# Reading the interface of a minibinder against a TolC family protein

Target, a TolC family protein from an unclassified Sphingobacterium: MNLLLSKNTVNYTTGNQKLKVGEQQLKVAENNLSMAVKQYQAGLIDVTELLAAENDWYKVNLGYFNNVLQQRTAAVELLHTSGKLLQTIHE

Starting minibinder, 64 residues: SALEEFREAKRKIREDLDEGDLDGLERDAAKAIRLYLKLRRKGELSDDEIEYFKSLLEEVYEKV

Predicted starting complex, target first:
Amino acid sequence: MNLLLSKNTVNYTTGNQKLKVGEQQLKVAENNLSMAVKQYQAGLIDVTELLAAENDWYKVNLGYFNNVLQQRTAAVELLHTSGKLLQTIHE
Amino acid sequence: SALEEFREAKRKIREDLDEGDLDGLERDAAKAIRLYLKLRRKGELSDDEIEYFKSLLEEVYEKV
């Protein structure tokens, strides 16, 4: 019980940290994409560099989505473990 | 067309959110993102449409 609760607490805390980092990654990827789109439309870069920025933006956004889903799972597991401990105490 | 597919993918995202279908949401969001990037590259999205889609993704991340 204590080891599982500790593991689930670390997973939850780590997941929150990943989401905070992911928010910064989203901002960076959007800034890079916005710049690359403008430069491409102005003829300053070719499509290869634009596609690289698009692929990064795509990957960062889908990675963030997956991190959000993983964090929901970590939250549910933490609550479930805490609820089992509470049930054991009330016996 | 890409524009029609993009509109359909956005509608599917709304349905997935309403139904709590997280697997469908992941697939539909990925498709919408690919179409968004293609349309944005071609200059076929207005600034309002770009901001709307960014807000839709924020809503997805908040409600998941």

The site is helical. Target Trp57, Tyr58, Leu62, Phe65 and Leu69 form a greasy stretch, with Glu30 and Glu54 toward one end and Arg72 at the other. The binder meets it with its second and third helices, and every replacement is made in the binder. All structures and outcomes here are computed, so real binding may differ.

## Candidate 1

Ile33Glu replaces a side chain resting on target Trp57 and Tyr58. Should it be adopted, the target is predicted to be held far more weakly. No reliable binding arrangement emerges, probably because burying a carboxylate against aromatic rings costs it its water.

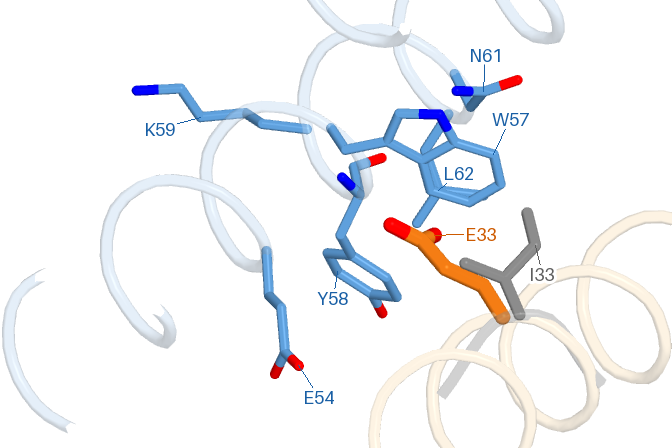
Ile33Glu on the earlier pose near target Trp57 and Tyr58, with the old side chain gray, the new one orange and target residues blue. The close-ups each come from a single predicted structure, whose polar contacts are dashed; only those that persist from model to model count as bonds in the text.

## Candidate 2

Val64Ala shortens the binder's last residue, which touches target Val68 and Leu69 and hydrogen-bonds through its backbone to Arg72. With it, the binder appears in the model to bind more tightly, and this becomes the best design so far. Only the backbone bond remains. Lost packing does not explain a gain, though a small residue may seat the chain end more easily.

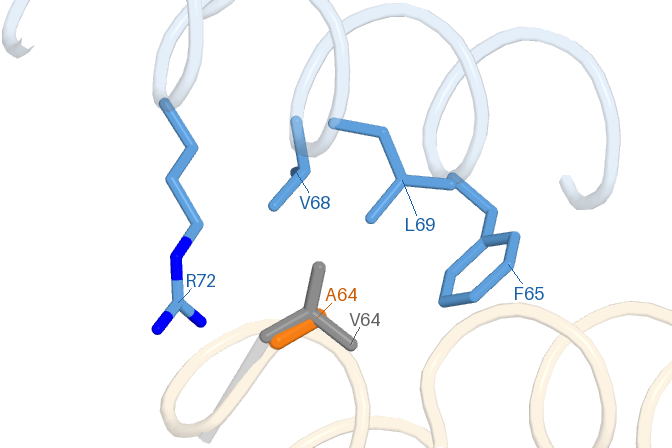
Val64Ala beside target Val68, Leu69 and Arg72.

## Candidate 3

Glu26Gln, Arg40Thr, Lys54Glu and Tyr61His come together. Binder Glu26 touches target Phe65, while Arg40 and Lys54 form salt bridges with target Glu30. Binder Tyr61 lies against target Leu26, Tyr64 and Phe65 and hydrogen-bonds to Asn61.

The set is predicted to hinder binding severely, leaving the placement uncertain. Removing both partners of target Glu30 and putting a like charge nearby is one plausible cause.

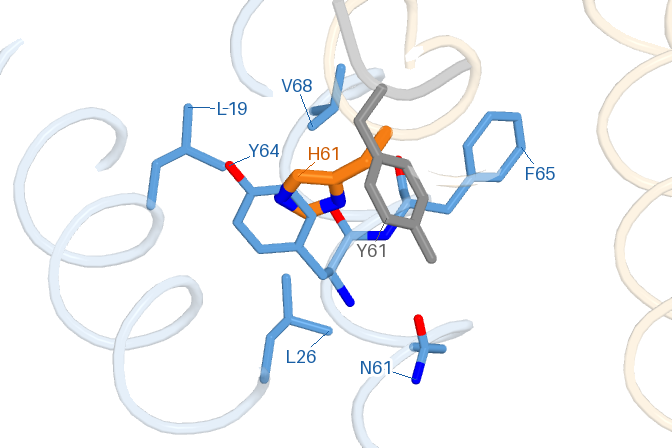
Tyr61His on the earlier pose near target Leu26, Tyr64 and Phe65.

## Candidate 4

Ala30Leu enlarges a contact with target Leu62, and Ile33Val trims one with target Trp57 and Tyr58. Should both be adopted, a weaker hold is expected. Leu30 touches target Tyr58 instead, and Val33 keeps both rings. Binder Arg41 stops packing against target Glu54, and binder Tyr61 loses its bond to the target Asn61 backbone, suggesting that the redistributed bulk shifts the fit.

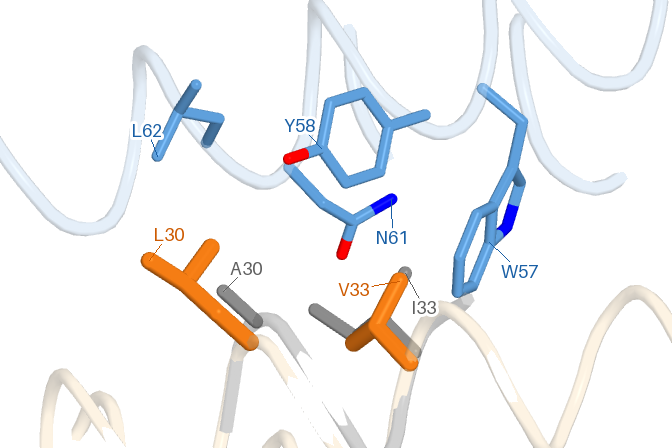
Ile33Val and Ala30Leu beside target Trp57, Tyr58 and Leu62.

## Candidate 5

This candidate combines Leu22Phe, Arg34Lys, Tyr36Phe and Lys42Asn. In the best design so far, Leu22 touches target Leu69 and Arg72, Tyr36 touches target Trp57, and Arg34 and Lys42 have no lasting partner.

With these, the binder is modelled as binding more tightly, and all four carry forward. Both phenylalanines keep their predecessors' contacts, Lys34 reaches target Tyr58, and Asn42 stays off the interface. Added nonpolar contact may help, but no single replacement can be credited.

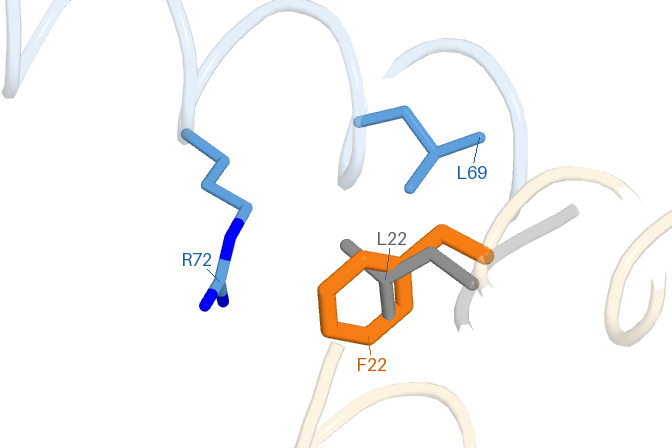
Leu22Phe beside target Leu69 and Arg72.

## Candidate 6

Ala30Pro, Ile33Lys, Tyr61Ser and Lys63Trp are tried together. Binder Ala30 and Ile33 share target Leu62, with Ile33 also on Trp57 and Tyr58. Binder Tyr61 sits by target Leu26, Tyr64 and Phe65, and Lys63 only grazes target Arg72.

The combination is computed to hinder binding greatly, and no dependable complex forms. A proline within a helix, a buried charge and a missing ring could each be responsible.

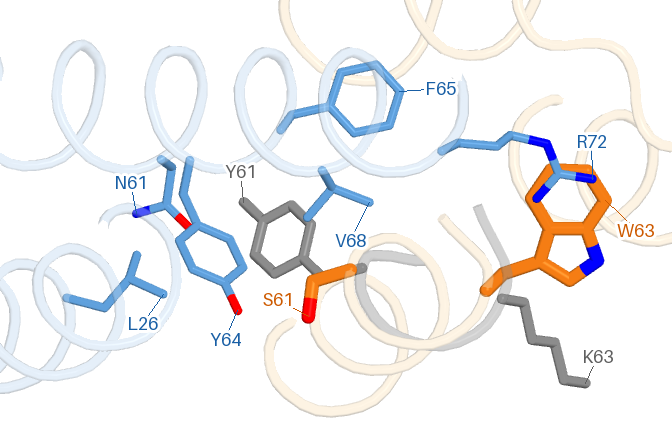
Tyr61Ser and Lys63Trp on the earlier pose near target Tyr64, Phe65 and Arg72.

## Candidate 7

Leu57Ile alters a contact with target Trp57, and Tyr61Arg replaces the ring against target Leu26, Tyr64 and Phe65. Should they be adopted, the predicted hold is much weaker, with the docking in doubt. Arginine probably suits that nonpolar pocket poorly, and isoleucine's earlier branch may also disturb packing.

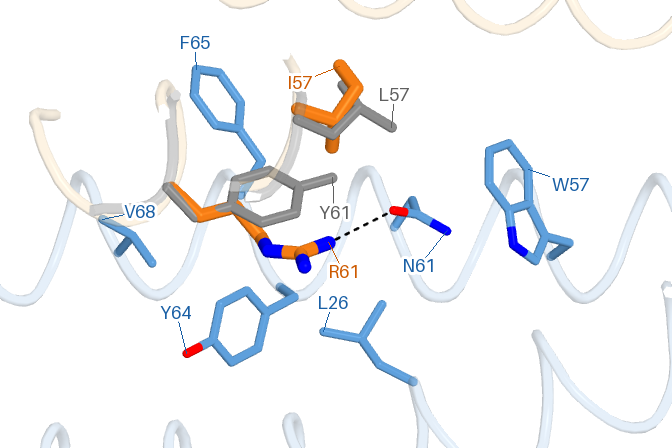
Tyr61Arg and Leu57Ile near target Trp57, Tyr64 and Phe65.

## Candidate 8

The replacements are Glu26Gln, Leu37Met, Arg41Glu and Tyr61Val. Binder Glu26 and Tyr61 both touch target Phe65, Leu37 meets target Glu54 and Trp57, and Arg41 forms a salt bridge with that glutamate.

With these, the binder appears in the prediction to bind far less tightly and cannot be placed reliably. Likely contributors are repulsion between binder Glu41 and target Glu54, and the space left by the tyrosine.

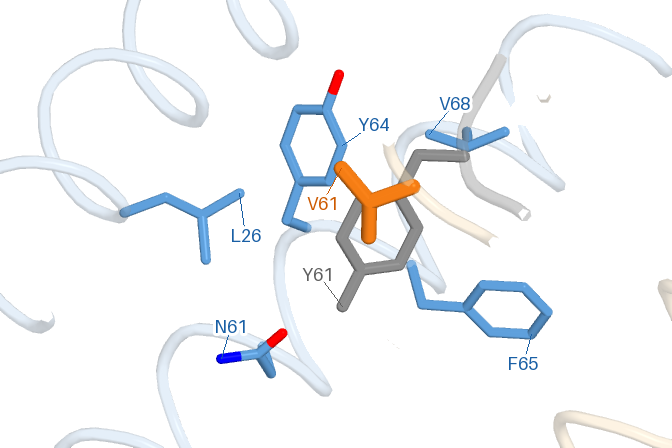
Tyr61Val near target Leu26, Tyr64 and Phe65.

## Candidate 9

Tyr61Asp changes the ring in the pocket by target Phe65, and Ala64Tyr changes the residue whose backbone bonds to target Arg72. The pair is expected to hinder binding badly, and its position is unresolved. Aspartate would bring charge into a greasy pocket, while tyrosine may crowd the chain end.

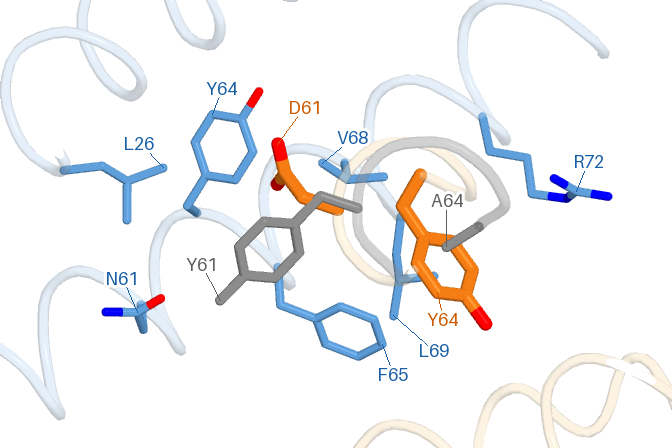
Tyr61Asp and Ala64Tyr on the earlier pose near target Phe65, Val68 and Arg72.

## Candidate 10

Ala30Ser and Phe36Leu change residues touching target Leu62 and Trp57, respectively. Should both be adopted, the computed hold is far weaker, with no trustworthy arrangement. Serine is more polar and less helix-friendly than alanine, and leucine lacks a flat face for the tryptophan; either might matter.

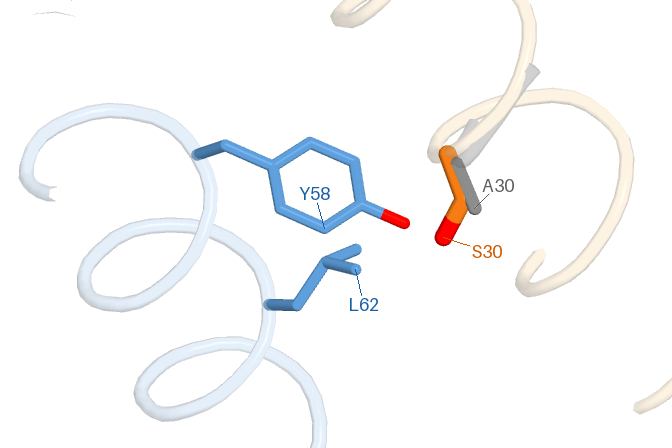
Ala30Ser on the earlier pose near target Tyr58 and Leu62.

## Candidate 11

Ala29Leu enlarges a residue with no lasting target contact. Tyr61Phe removes the hydroxyl from a residue that lies against target Leu26, Tyr64 and Phe65 and hydrogen-bonds to Asn61.

With both, the binder is predicted to bind more tightly, giving a new best design so far. Leu29 reaches target Phe65, and Phe61 keeps the ring's packing without the hydrogen bonds. Binder Glu26 gains a hydrogen bond to target Asn66, and Ala30 now touches target Tyr58. Fuller enclosure of target Phe65 may explain the gain, though the two replacements are not separated.

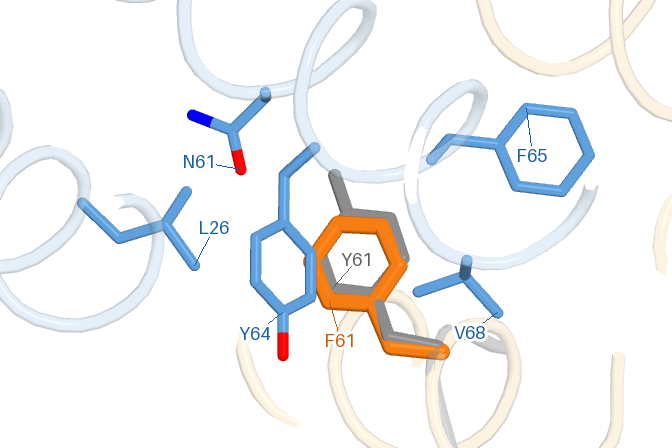
Tyr61Phe beside target Leu26, Asn61, Tyr64 and Phe65.

## Candidate 12

Leu37Ile reshapes a side chain against target Glu54 and Trp57. For this binder, it is predicted to hinder binding. Ile37 adds contact with target Tyr58, but binder Ala30 loses that ring and Glu26 loses its bond to target Asn66. Branching nearer the backbone may nudge the helix out of place.

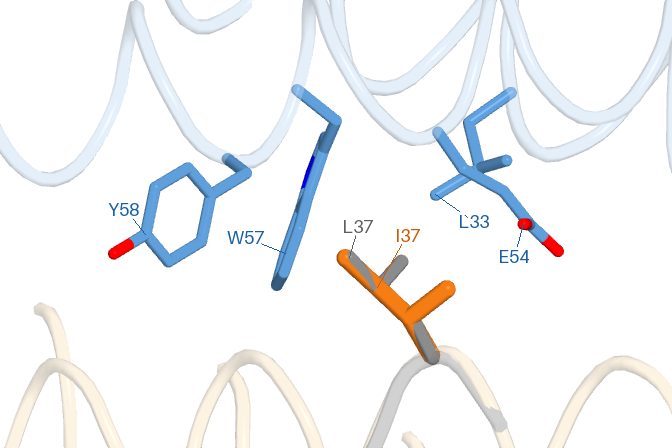
Leu37Ile beside target Glu54, Trp57 and Tyr58.

## Candidate 13

Phe22Leu restores the starting residue where the ring touches target Leu69 and Arg72. Should it be adopted, the target is expected to be held about equally tightly, so Phe22 stays. Leu22 touches only target Leu69, and binder Phe61 loses target Leu26. Either hydrophobic residue seems adequate at this edge.

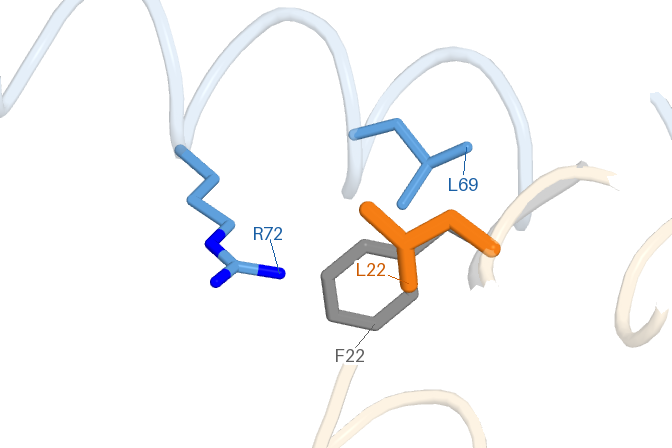
Phe22Leu beside target Leu69 and Arg72.

## Candidate 14

Arg41His and Lys54Asn replace the salt-bridge partners of target Glu54 and Glu30. Alongside them, Phe61Val replaces the ring by target Phe65, and Ala64Gln the residue bonded to target Arg72. With all four, modelled binding is much weaker and the placement unclear. Lost charge pairing and an underfilled pocket probably contribute.

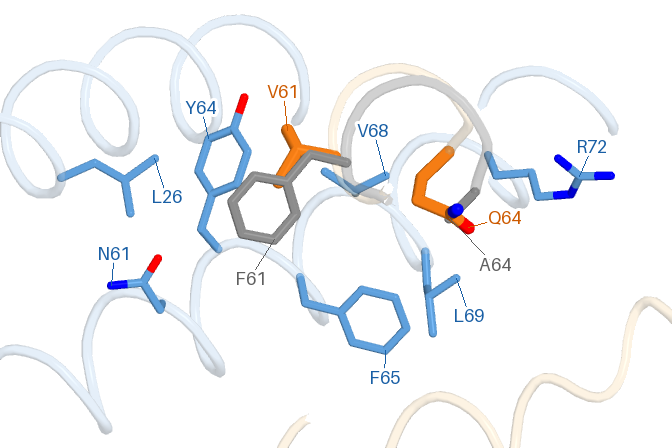
Phe61Val and Ala64Gln on the earlier pose near target Tyr64, Phe65 and Arg72.

## Candidate 15

Ile33Val trims the contact with target Trp57, Tyr58 and Leu62, while Arg40Met, Arg41Val and Lys54Ser replace the residues paired with target Glu30 and Glu54. The set is computed to hinder binding strongly, and no convincing complex results. Both glutamates lose their positive partners, a likely cost, although Val33 may share the blame.

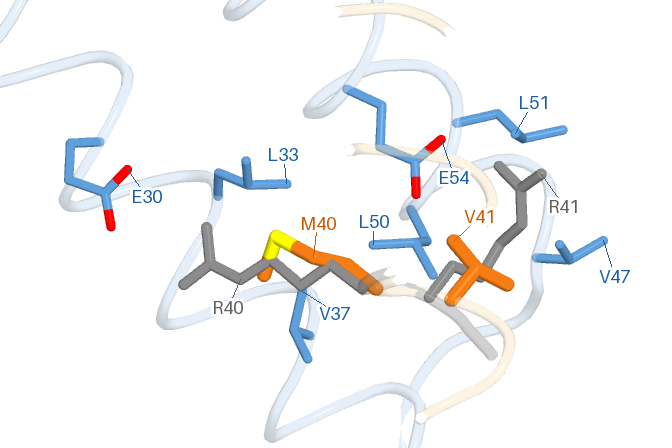
Arg40Met and Arg41Val on the earlier pose near target Glu30, Leu50 and Glu54.

## Candidate 16

Ala64Asp puts an acid on the residue whose backbone bonds to target Arg72. Should it be adopted, the predicted hold is far weaker, and the binder has no well-defined position. Despite the nearby arginine, the side chain may face target Val68 and Leu69, which would suit a charge poorly.

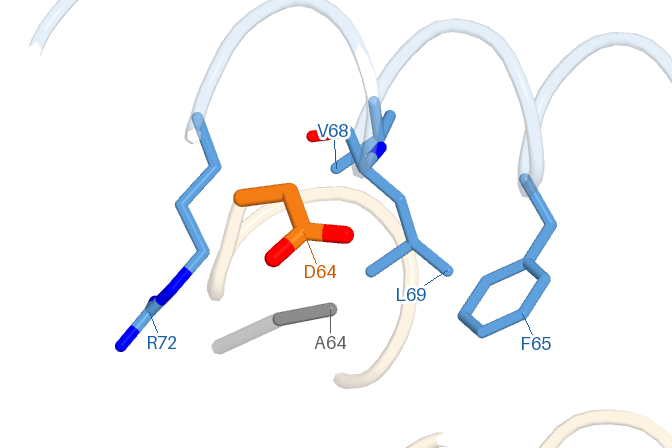
Ala64Asp on the earlier pose near target Val68, Leu69 and Arg72.

## Candidate 17

Glu26Met, Ala30Tyr, Phe61Thr and Ala64Gln come together. Binder Glu26 bonds to target Asn66, Ala30 touches target Tyr58 and Leu62, Phe61 meets target Phe65, and Ala64 bonds to target Arg72. With these, the binder is expected to bind much less tightly, and its docking is uncertain. Crowding at position 30 and loss of the ring at 61 are plausible causes.

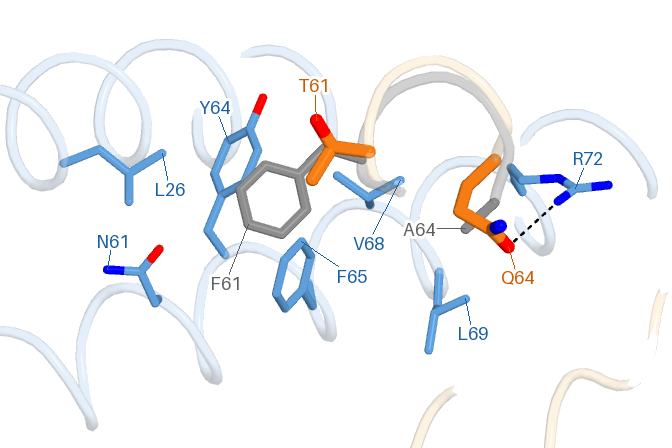
Phe61Thr and Ala64Gln near target Tyr64, Phe65 and Arg72.

## What this target wants

Candidate 11 is the best design overall, with a confidently modelled interface and far better predicted binding than the start. It carries Leu22Phe, Ala29Leu, Arg34Lys, Tyr36Phe, Lys42Asn, Tyr61Phe and Val64Ala.

Final sequence: SALEEFREAKRKIREDLDEGDFDGLERDLAKAIKLFLKLRRNGELSDDEIEYFKSLLEEVFEKA

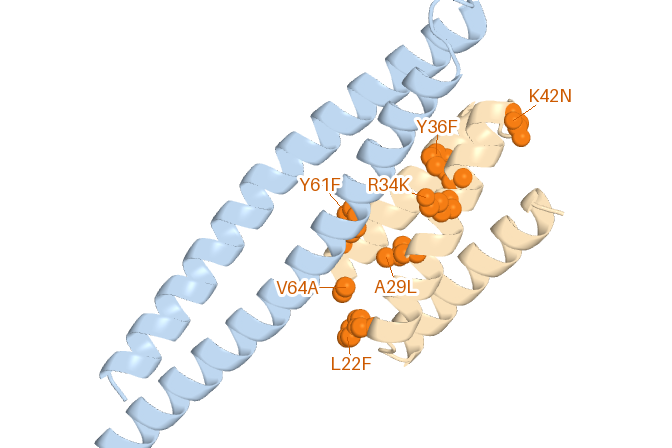
The final complex, with the target pale blue, the binder pale orange and side chains that differ from the start as orange spheres.

The predictions favor nonpolar cover over two patches. Binder Ile33, Phe36, Leu37 and Leu57 surround target Trp57, while binder Leu25, Leu29, Val60 and Phe61 surround target Phe65. They favor phenylalanine or tyrosine at binder position 61, alanine at 30 and 64, and either leucine or phenylalanine at 22. Positive side chains at 40, 41 and 54 complement target Glu30 and Glu54.

On their own, an acid at binder position 33 or 64 and isoleucine at 37 each weaken predicted binding. Losing the ring at 61, the alanine at 30 or the salt bridges also looks worth avoiding, although that evidence comes only from combined replacements.